# Mutating a nanobody against a GreA/GreB family elongation factor

A largely helical site on this GreA/GreB family elongation factor from Cytophagales posed a mixed chemical problem. Leucine, methionine and tyrosine lay among amides and charged groups, so a binder had to cover apolar surface without stranding polar atoms away from water.

Target: MMTTGQKRIVTLEDYNRLMQLIEPLRVKREMPLHVEHLLARLGNAELVDQQEVGKNIITMNTKMLLKNLSNGREAQITLAYPKEANHLNSRISIFSDIGVSLLGSKRGEVVTWQTPVGQGQFCVEEVLYQPEAAKEFQL

Starting nanobody: QVQLVESGGGLVQAEGSLRLSCLVSGDIPNAYIIGWYRQAPGKQREFVARILAFGKINYADSVRGRFTISKDNSKKTLYLQMGSLQPEDTAVYYCRLLNNNDYWGQGTQVTVSS

Here is the predicted structure of the unmutated complex.
Amino acid sequence: MMTTGQKRIVTLEDYNRLMQLIEPLRVKREMPLHVEHLLARLGNAELVDQQEVGKNIITMNTKMLLKNLSNGREAQITLAYPKEANHLNSRISIFSDIGVSLLGSKRGEVVTWQTPVGQGQFCVEEVLYQPEAAKEFQL
Amino acid sequence: QVQLVESGGGLVQAEGSLRLSCLVSGDIPNAYIIGWYRQAPGKQREFVARILAFGKINYADSVRGRFTISKDNSKKTLYLQMGSLQPEDTAVYYCRLLNNNDYWGQGTQVTVSS
Repeated sequence: MMTTGQKRIVTLEDYNRLMQLIEPLRVKREMPLHVEHLLARLGNAELVDQQEVGKNIITMNTKMLLKNLSNGREAQITLAYPKEANHLNSRISIFSDIGVSLLGSKRGEVVTWQTPVGQGQFCVEEVLYQPEAAKEFQL
Repeated sequence: QVQLVESGGGLVQAEGSLRLSCLVSGDIPNAYIIGWYRQAPGKQREFVARILAFGKINYADSVRGRFTISKDNSKKTLYLQMGSLQPEDTAVYYCRLLNNNDYWGQGTQVTVSS
């Protein structure tokens, strides 16, 4: 189930941008449950500079290969900010159950989240592109 | 544009105290991380202390318990109260403000003599 003692690694830059996006939702008291989970994970995260983050950590705008552990199917996705999310290009919003479960995990880690029909499980098989490793620091 | 100006550095005896100030001016963003870094001669710049956008504070292990970071929003000033100073704390101390941009001050020298 959920591992309450495991910290996620988040860059200072991603932390700041994500908190800016969450704040309007907090003020309006319109926070979906997965955004509440994101806020809690950010509050407990190990914060690092983007120049020092490990290359296998899932940061914002990271492209990765996920393996569904129930059926073995693989998909390439990019973890994206909400305005840049696009289902047709496999850009999954951080404001989603899957997005929240991925942020700050690392290659080889099994990530889980709750769905109405049960618990989903995926393995982060590969990090295909991480902006920080490519030295393409955020706008 | 954001400008950062440090002050309060100087020469101090071991076990002494100093208070650094960082005046923040310009178009200050609504959400930012602000803190202190330091660089001793011949060493890489290292993190000292920071205040996150919602007020949570982080300290480097080497200064925890000895240094206190704070800010006064009305004066637009970040502070670092440094106590129990040791020669190893000798460095140029820099103020940093991070939002979508990464701003650094010019630094202020702190020298701790034995």

All structures and outcomes here were computed rather than measured, and real binding may differ. Every mutation was in the nanobody, and numbering is sequential along each chain, not by an antibody scheme.

## 1. A53N + N100Y

A53N + N100Y was predicted to bind much more weakly than the starting design. A53 in CDR2 had grazed target N16, and N100 in CDR3 had grazed target R17 and Q20. The mutant could not be placed reliably. Both side chains grew, so crowding was possible at either position.

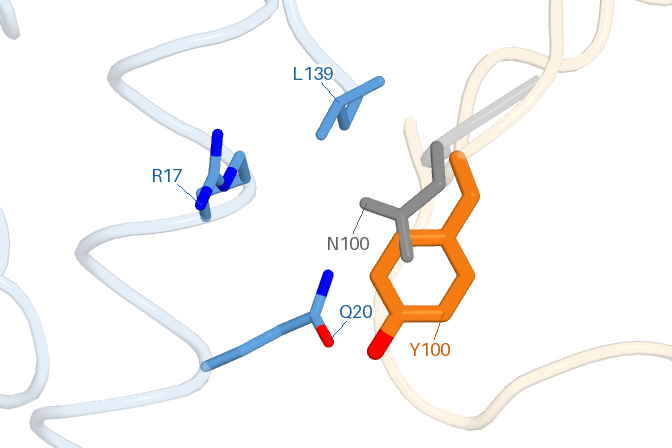
N100Y overlaid on the earlier pose near target R17, Q20 and L139, with the old side chain gray, the new one orange and target residues blue. Dashes in these pictures mark polar contacts in a single prediction; only those that persist from model to model count as bonds in the text.

## 2. P29S

The predicted effect of P29S was negative. P29 in CDR1 had no persistent target contact, so contacts did not explain the loss of a dependable pose. Proline restricts the backbone and may have held the loop in shape.

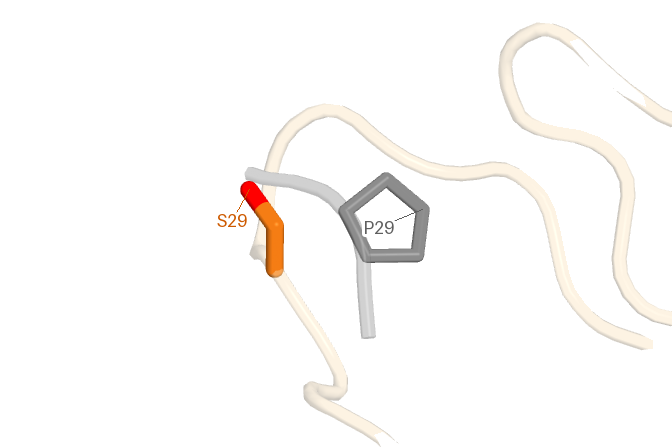
P29S overlaid on the earlier pose, with no target residue close enough to draw.

## 3. F54Y

F54Y was predicted to be harmful. F54 in CDR2 had rested against target M19 and E23, whereas the mutant's placement was uncertain. The added hydroxyl may have been awkward to accommodate where a plain apolar ring had fitted.

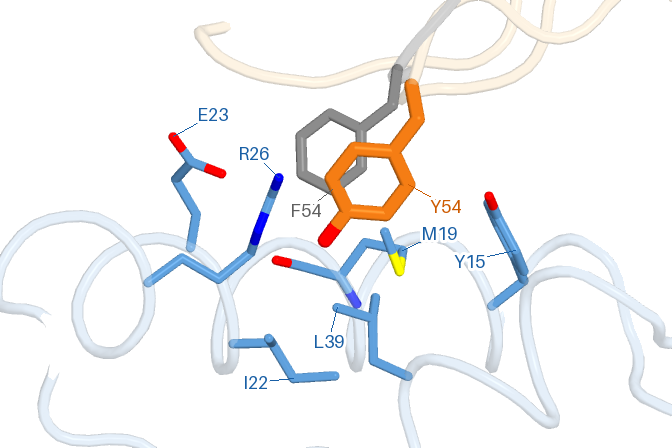
F54Y overlaid on the earlier pose near target M19, E23 and R26.

## 4. N58Q + D102N

N58Q + D102N was predicted to bind more tightly and became the best design so far. Position 58 in CDR2 only brushed target L47 before and after, and position 102 in CDR3 made no lasting contact either way. The contacts left the gain unexplained. Removing a negative charge might have suited the site's acidic residues, but neither mutation was tested alone.

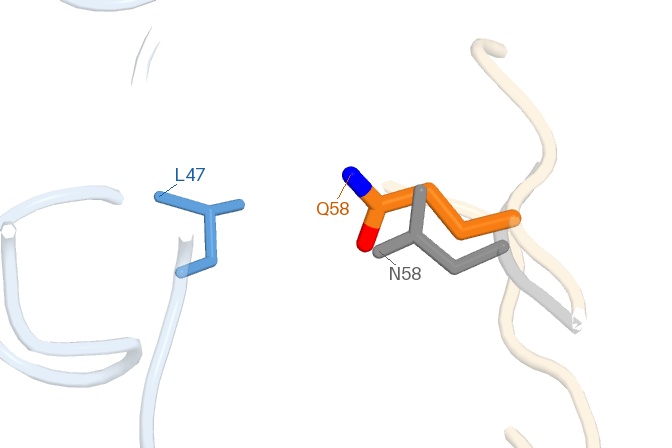
N58Q beside target L47.

## 5. F54W

With F54W, the nanobody was predicted to bind more weakly than design 4. Tryptophan retained phenylalanine's contacts with target M19 and E23 and also reached R26. Wider contact was therefore not enough, and the larger ring may have fitted less comfortably.

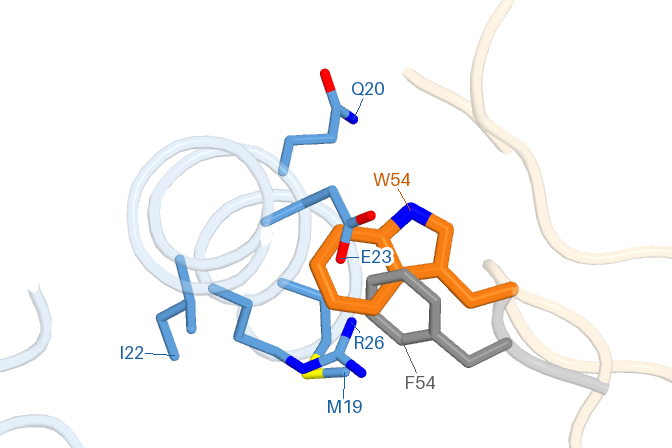
F54W near target M19, E23 and R26.

## 6. F54R

F54R also had a negative predicted effect. The nanobody adopted another pose, in which arginine left target M19 and E23, lay against G43 and L47, and hydrogen-bonded to the backbone of L42, G43 and A45. All three replacements of F54 were longer and carried polar groups, suggesting a preference for the compact apolar ring.

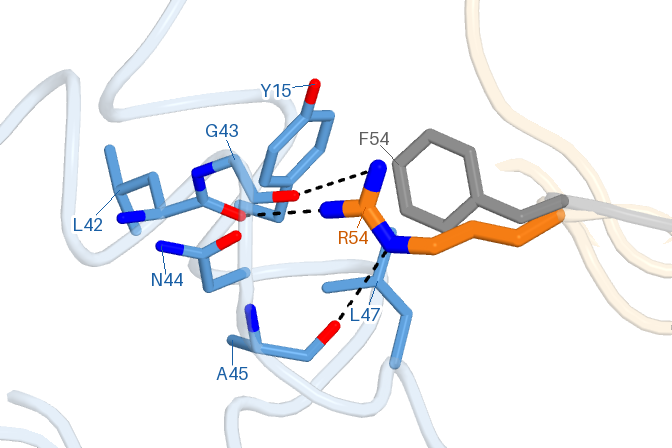
F54R near target L42, G43, A45 and L47, with the old binder overlaid on the new pose.

## 7. L98G + N99I

L98G + N99I was predicted to weaken binding. In CDR3, L98 had leaned on target L12 and E13, while N99 skimmed N16. No reliable pose emerged. Glycine removed an apolar side chain and may have loosened the loop, though isoleucine could also have contributed.

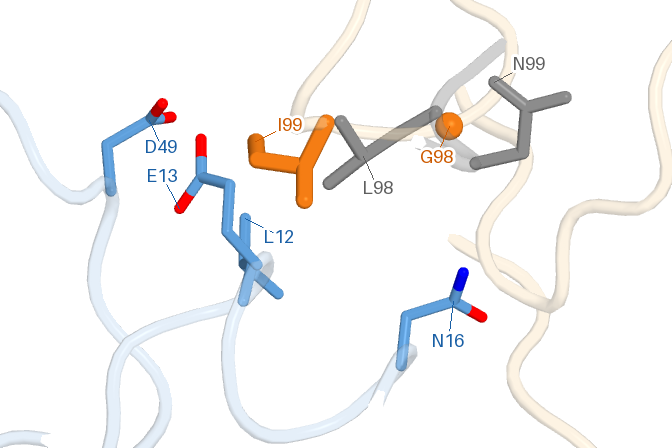
L98G + N99I overlaid on the earlier pose near target L12, E13 and N16.

## 8. L52M + R96G

L52M + R96G was predicted to be very harmful. L52 in CDR2 had sat against target Y15 and L47, and R96 in CDR3 had formed a salt bridge with target D49. The mutant's position was poorly defined. Glycine could not supply that charge pair, and methionine was more flexible than leucine, so either could have been costly.

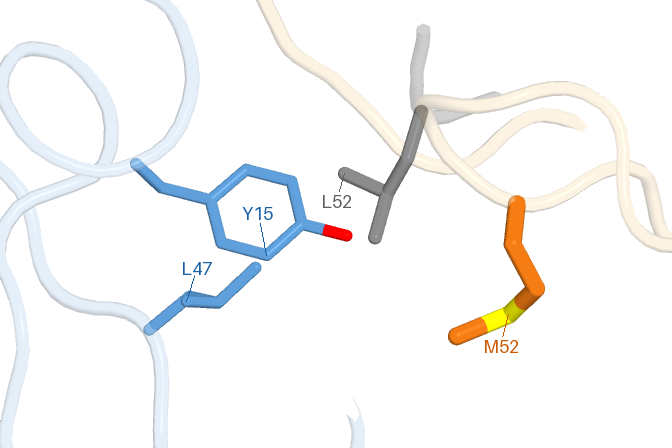
L52M near target Y15 and L47.

## 9. A31V

A31V was predicted to bind much more tightly and replaced design 4 as the best design so far. Alanine in CDR1 had contacted only target Q20. Valine spanned M19, Q20 and E23, and its backbone hydrogen-bonded to Q20. Its branched side chain probably filled space along the target helix and steadied the loop for that bond.

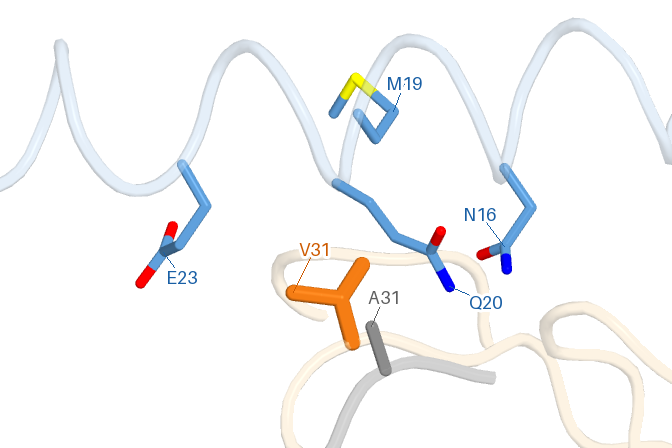
A31V near target M19, Q20 and E23.

## 10. V31A + I33V

The predicted effect of V31A + I33V was strongly negative relative to design 9. The pair undid the valine that had covered target M19, Q20 and E23, and shortened I33, which had met target Y15 and N16 from CDR1. The pose became uncertain. Design 4 had held a pose with alanine at 31, hinting that trimming I33 also mattered.

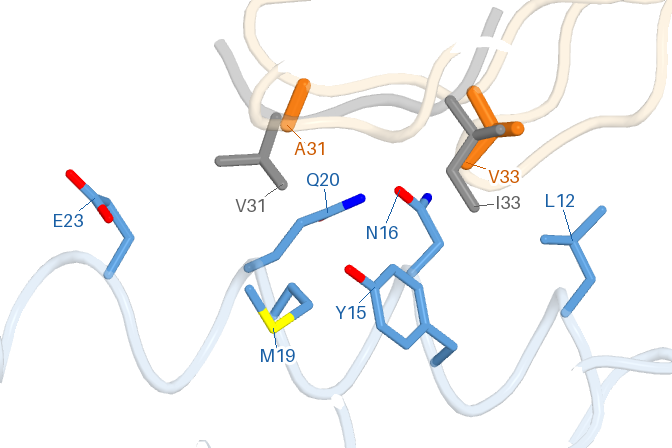
V31A + I33V near target Y15, N16, M19, Q20 and E23.

## 11. Y32N

Y32N was predicted to be harmless but brought no gain, and was not kept. Both side chains at this CDR1 position made only glancing contact with target N16, suggesting that the ring contributed little. Nanobody F54 lost contact with target L39 at no evident cost.

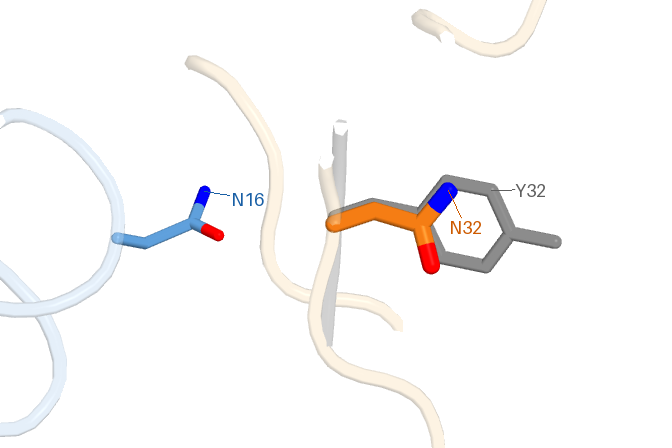
Y32N beside target N16.

## 12. Y32W + R50K

Y32W + R50K was predicted to bind far more weakly. Y32 had been marginal to target N16, while R50 in CDR2 had lain against target L12. The mutant lacked a trustworthy pose. Lysine kept the charge but lost arginine's reach and flat guanidinium, while tryptophan added bulk; their effects could not be separated.

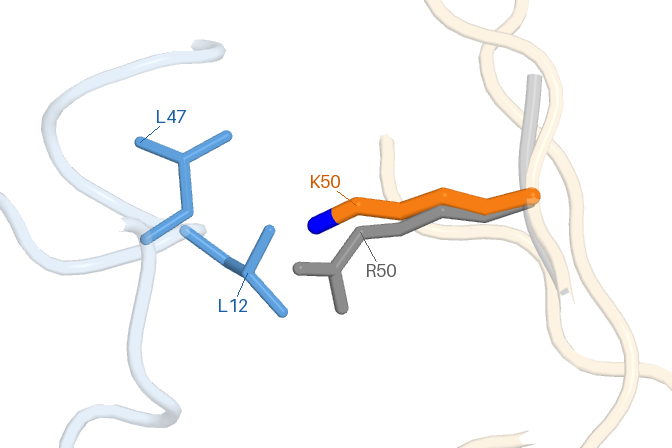
R50K overlaid on the earlier pose near target L12 and L47.

## 13. V31N + Y32S

V31N + Y32S was predicted to be highly harmful. Asparagine merely brushed target N16 and Q20, losing valine's packing and backbone hydrogen bond, while serine, like tyrosine, grazed N16. Nanobody A53 lost target M19, and F54 lost target R26 and L39. A new hydrogen bond from framework Y37 to target D49 did not compensate. Given design 11, the polar residue at 31 was the likelier cause.

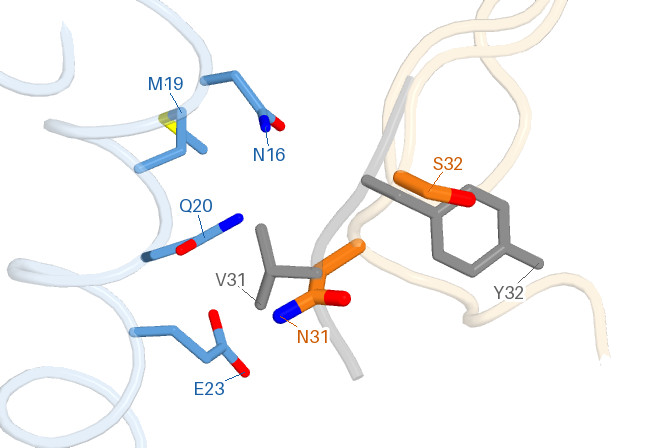
V31N + Y32S near target N16, M19, Q20 and E23.

## 14. I33A + F54Y

Much weaker binding was predicted for I33A + F54Y. I33 had contacted target Y15 and N16, and F54 had covered target M19, E23, R26 and L39. No convincing placement remained. F54Y had already been unfavorable alone, and truncating I33 may have left a gap as well.

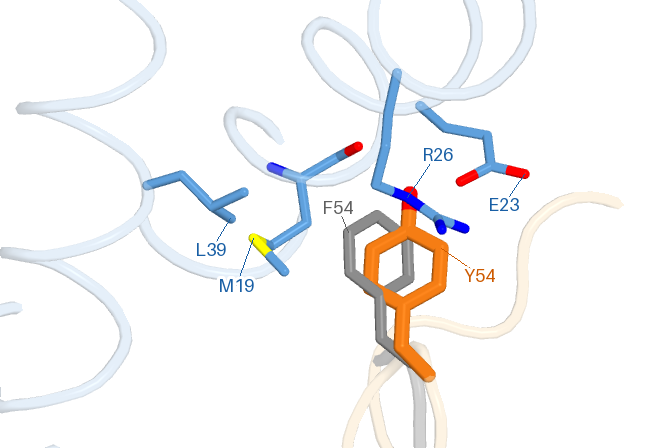
F54Y overlaid on the earlier pose near target M19, E23, R26 and L39.

## 15. L98I + N101G

L98I + N101G was predicted to be helpful and succeeded design 9 as the best design so far. Isoleucine kept leucine's contact with target L12, but lost that with E13 and the backbone hydrogen bond to N16. Glycine gave up N101's slight touch on target L139, and nanobody F54 lost target L39. These losses did not explain the gain; perhaps CDR3 adopted a less strained shape.

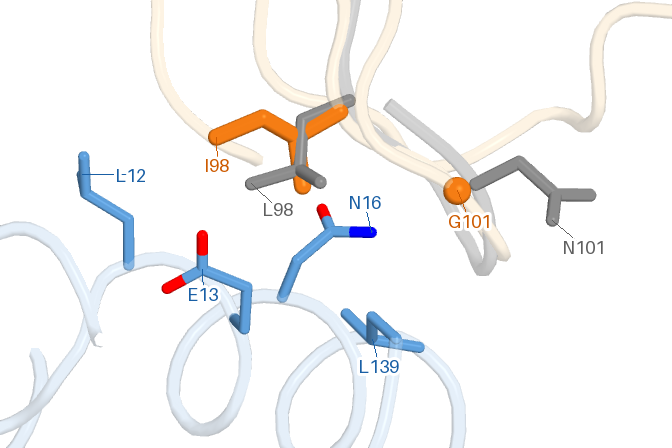
L98I + N101G near target L12, E13, N16 and L139.

## 16. R50Y + A53G

R50Y + A53G was predicted to bind more weakly than design 15. Tyrosine preserved arginine's contact with target L12, but glycine scarcely reached target Y15 and M19, where alanine had nestled. Nanobody F54 regained target L39. The missing methyl group was a plausible cause, although the lost charge could also have mattered.

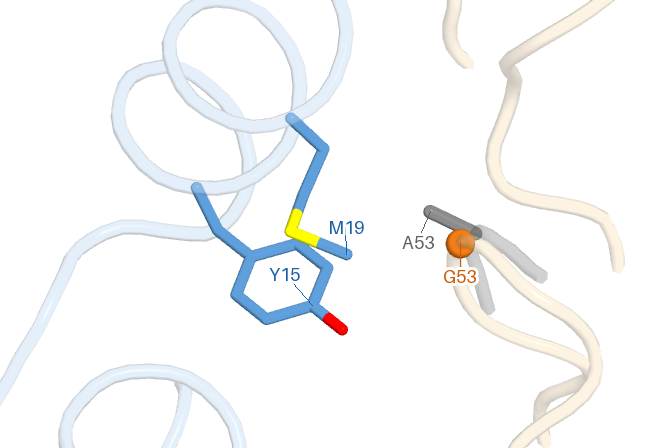
A53G near target Y15 and M19.

## 17. L52P

L52P had a negative predicted effect. Proline kept leucine's contact with target Y15 but lost L47. Nanobody A53 lost its packing against target Y15 and M19, and V31 lost its hydrogen bond to target Q20. In exchange, nanobody Y37 hydrogen-bonded to target D49, and R50 met target L47 and bonded to its backbone. Proline may have reshaped CDR2 and shifted the nanobody.

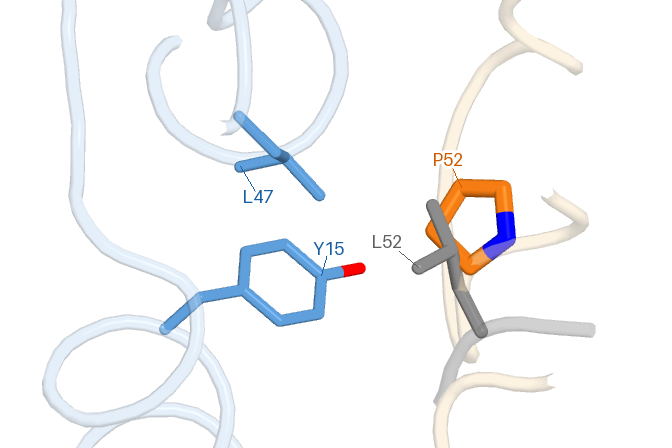
L52P near target Y15 and L47.

## What the predictions favored

Design 15 was the best overall, carrying A31V + N58Q + L98I + N101G + D102N. It had a confidently modelled interface and was predicted to bind much more tightly than the starting design.

Final nanobody: QVQLVESGGGLVQAEGSLRLSCLVSGDIPNVYIIGWYRQAPGKQREFVARILAFGKIQYADSVRGRFTISKDNSKKTLYLQMGSLQPEDTAVYYCRLINNGNYWGQGTQVTVSS

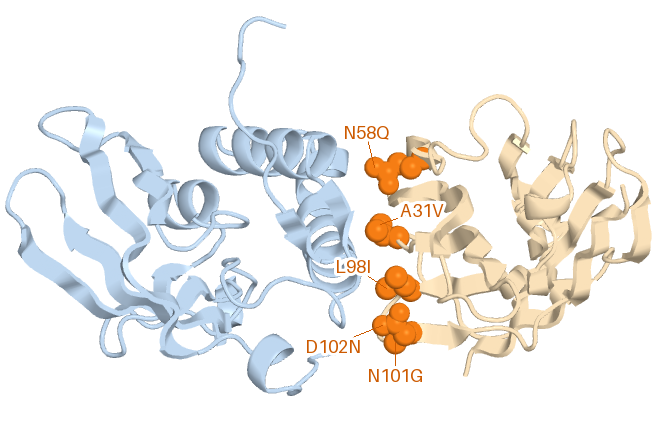
The final complex, with the target pale blue, the nanobody pale orange and side chains that differ from the start as orange spheres.

The predictions favored closely fitting apolar side chains along the target helix. The clearest support was for nanobody V31 against target M19, Q20 and E23, F54 against target M19, E23 and R26, and L52 against target Y15 and L47. Paired mutations gave less direct support for a branched aliphatic residue at 33, covering target L12, Y15 and N16, and for alanine at 53, beside target Y15 and M19. Nanobody R50 and I98 also covered target L12.

Polar contacts completed the interface. Nanobody R96 formed salt bridges with target E13 and D49, N102 hydrogen-bonded to target E13, and K56 bonded to the backbone of target G43.

The predictions argued against larger or polar replacements for F54, proline at 52 and serine at 29, and, less directly, against a polar residue at 31 or shortening I33, A53, R96 or residue 98. They favored preserving the fit along the helix over gaining hydrogen bonds elsewhere.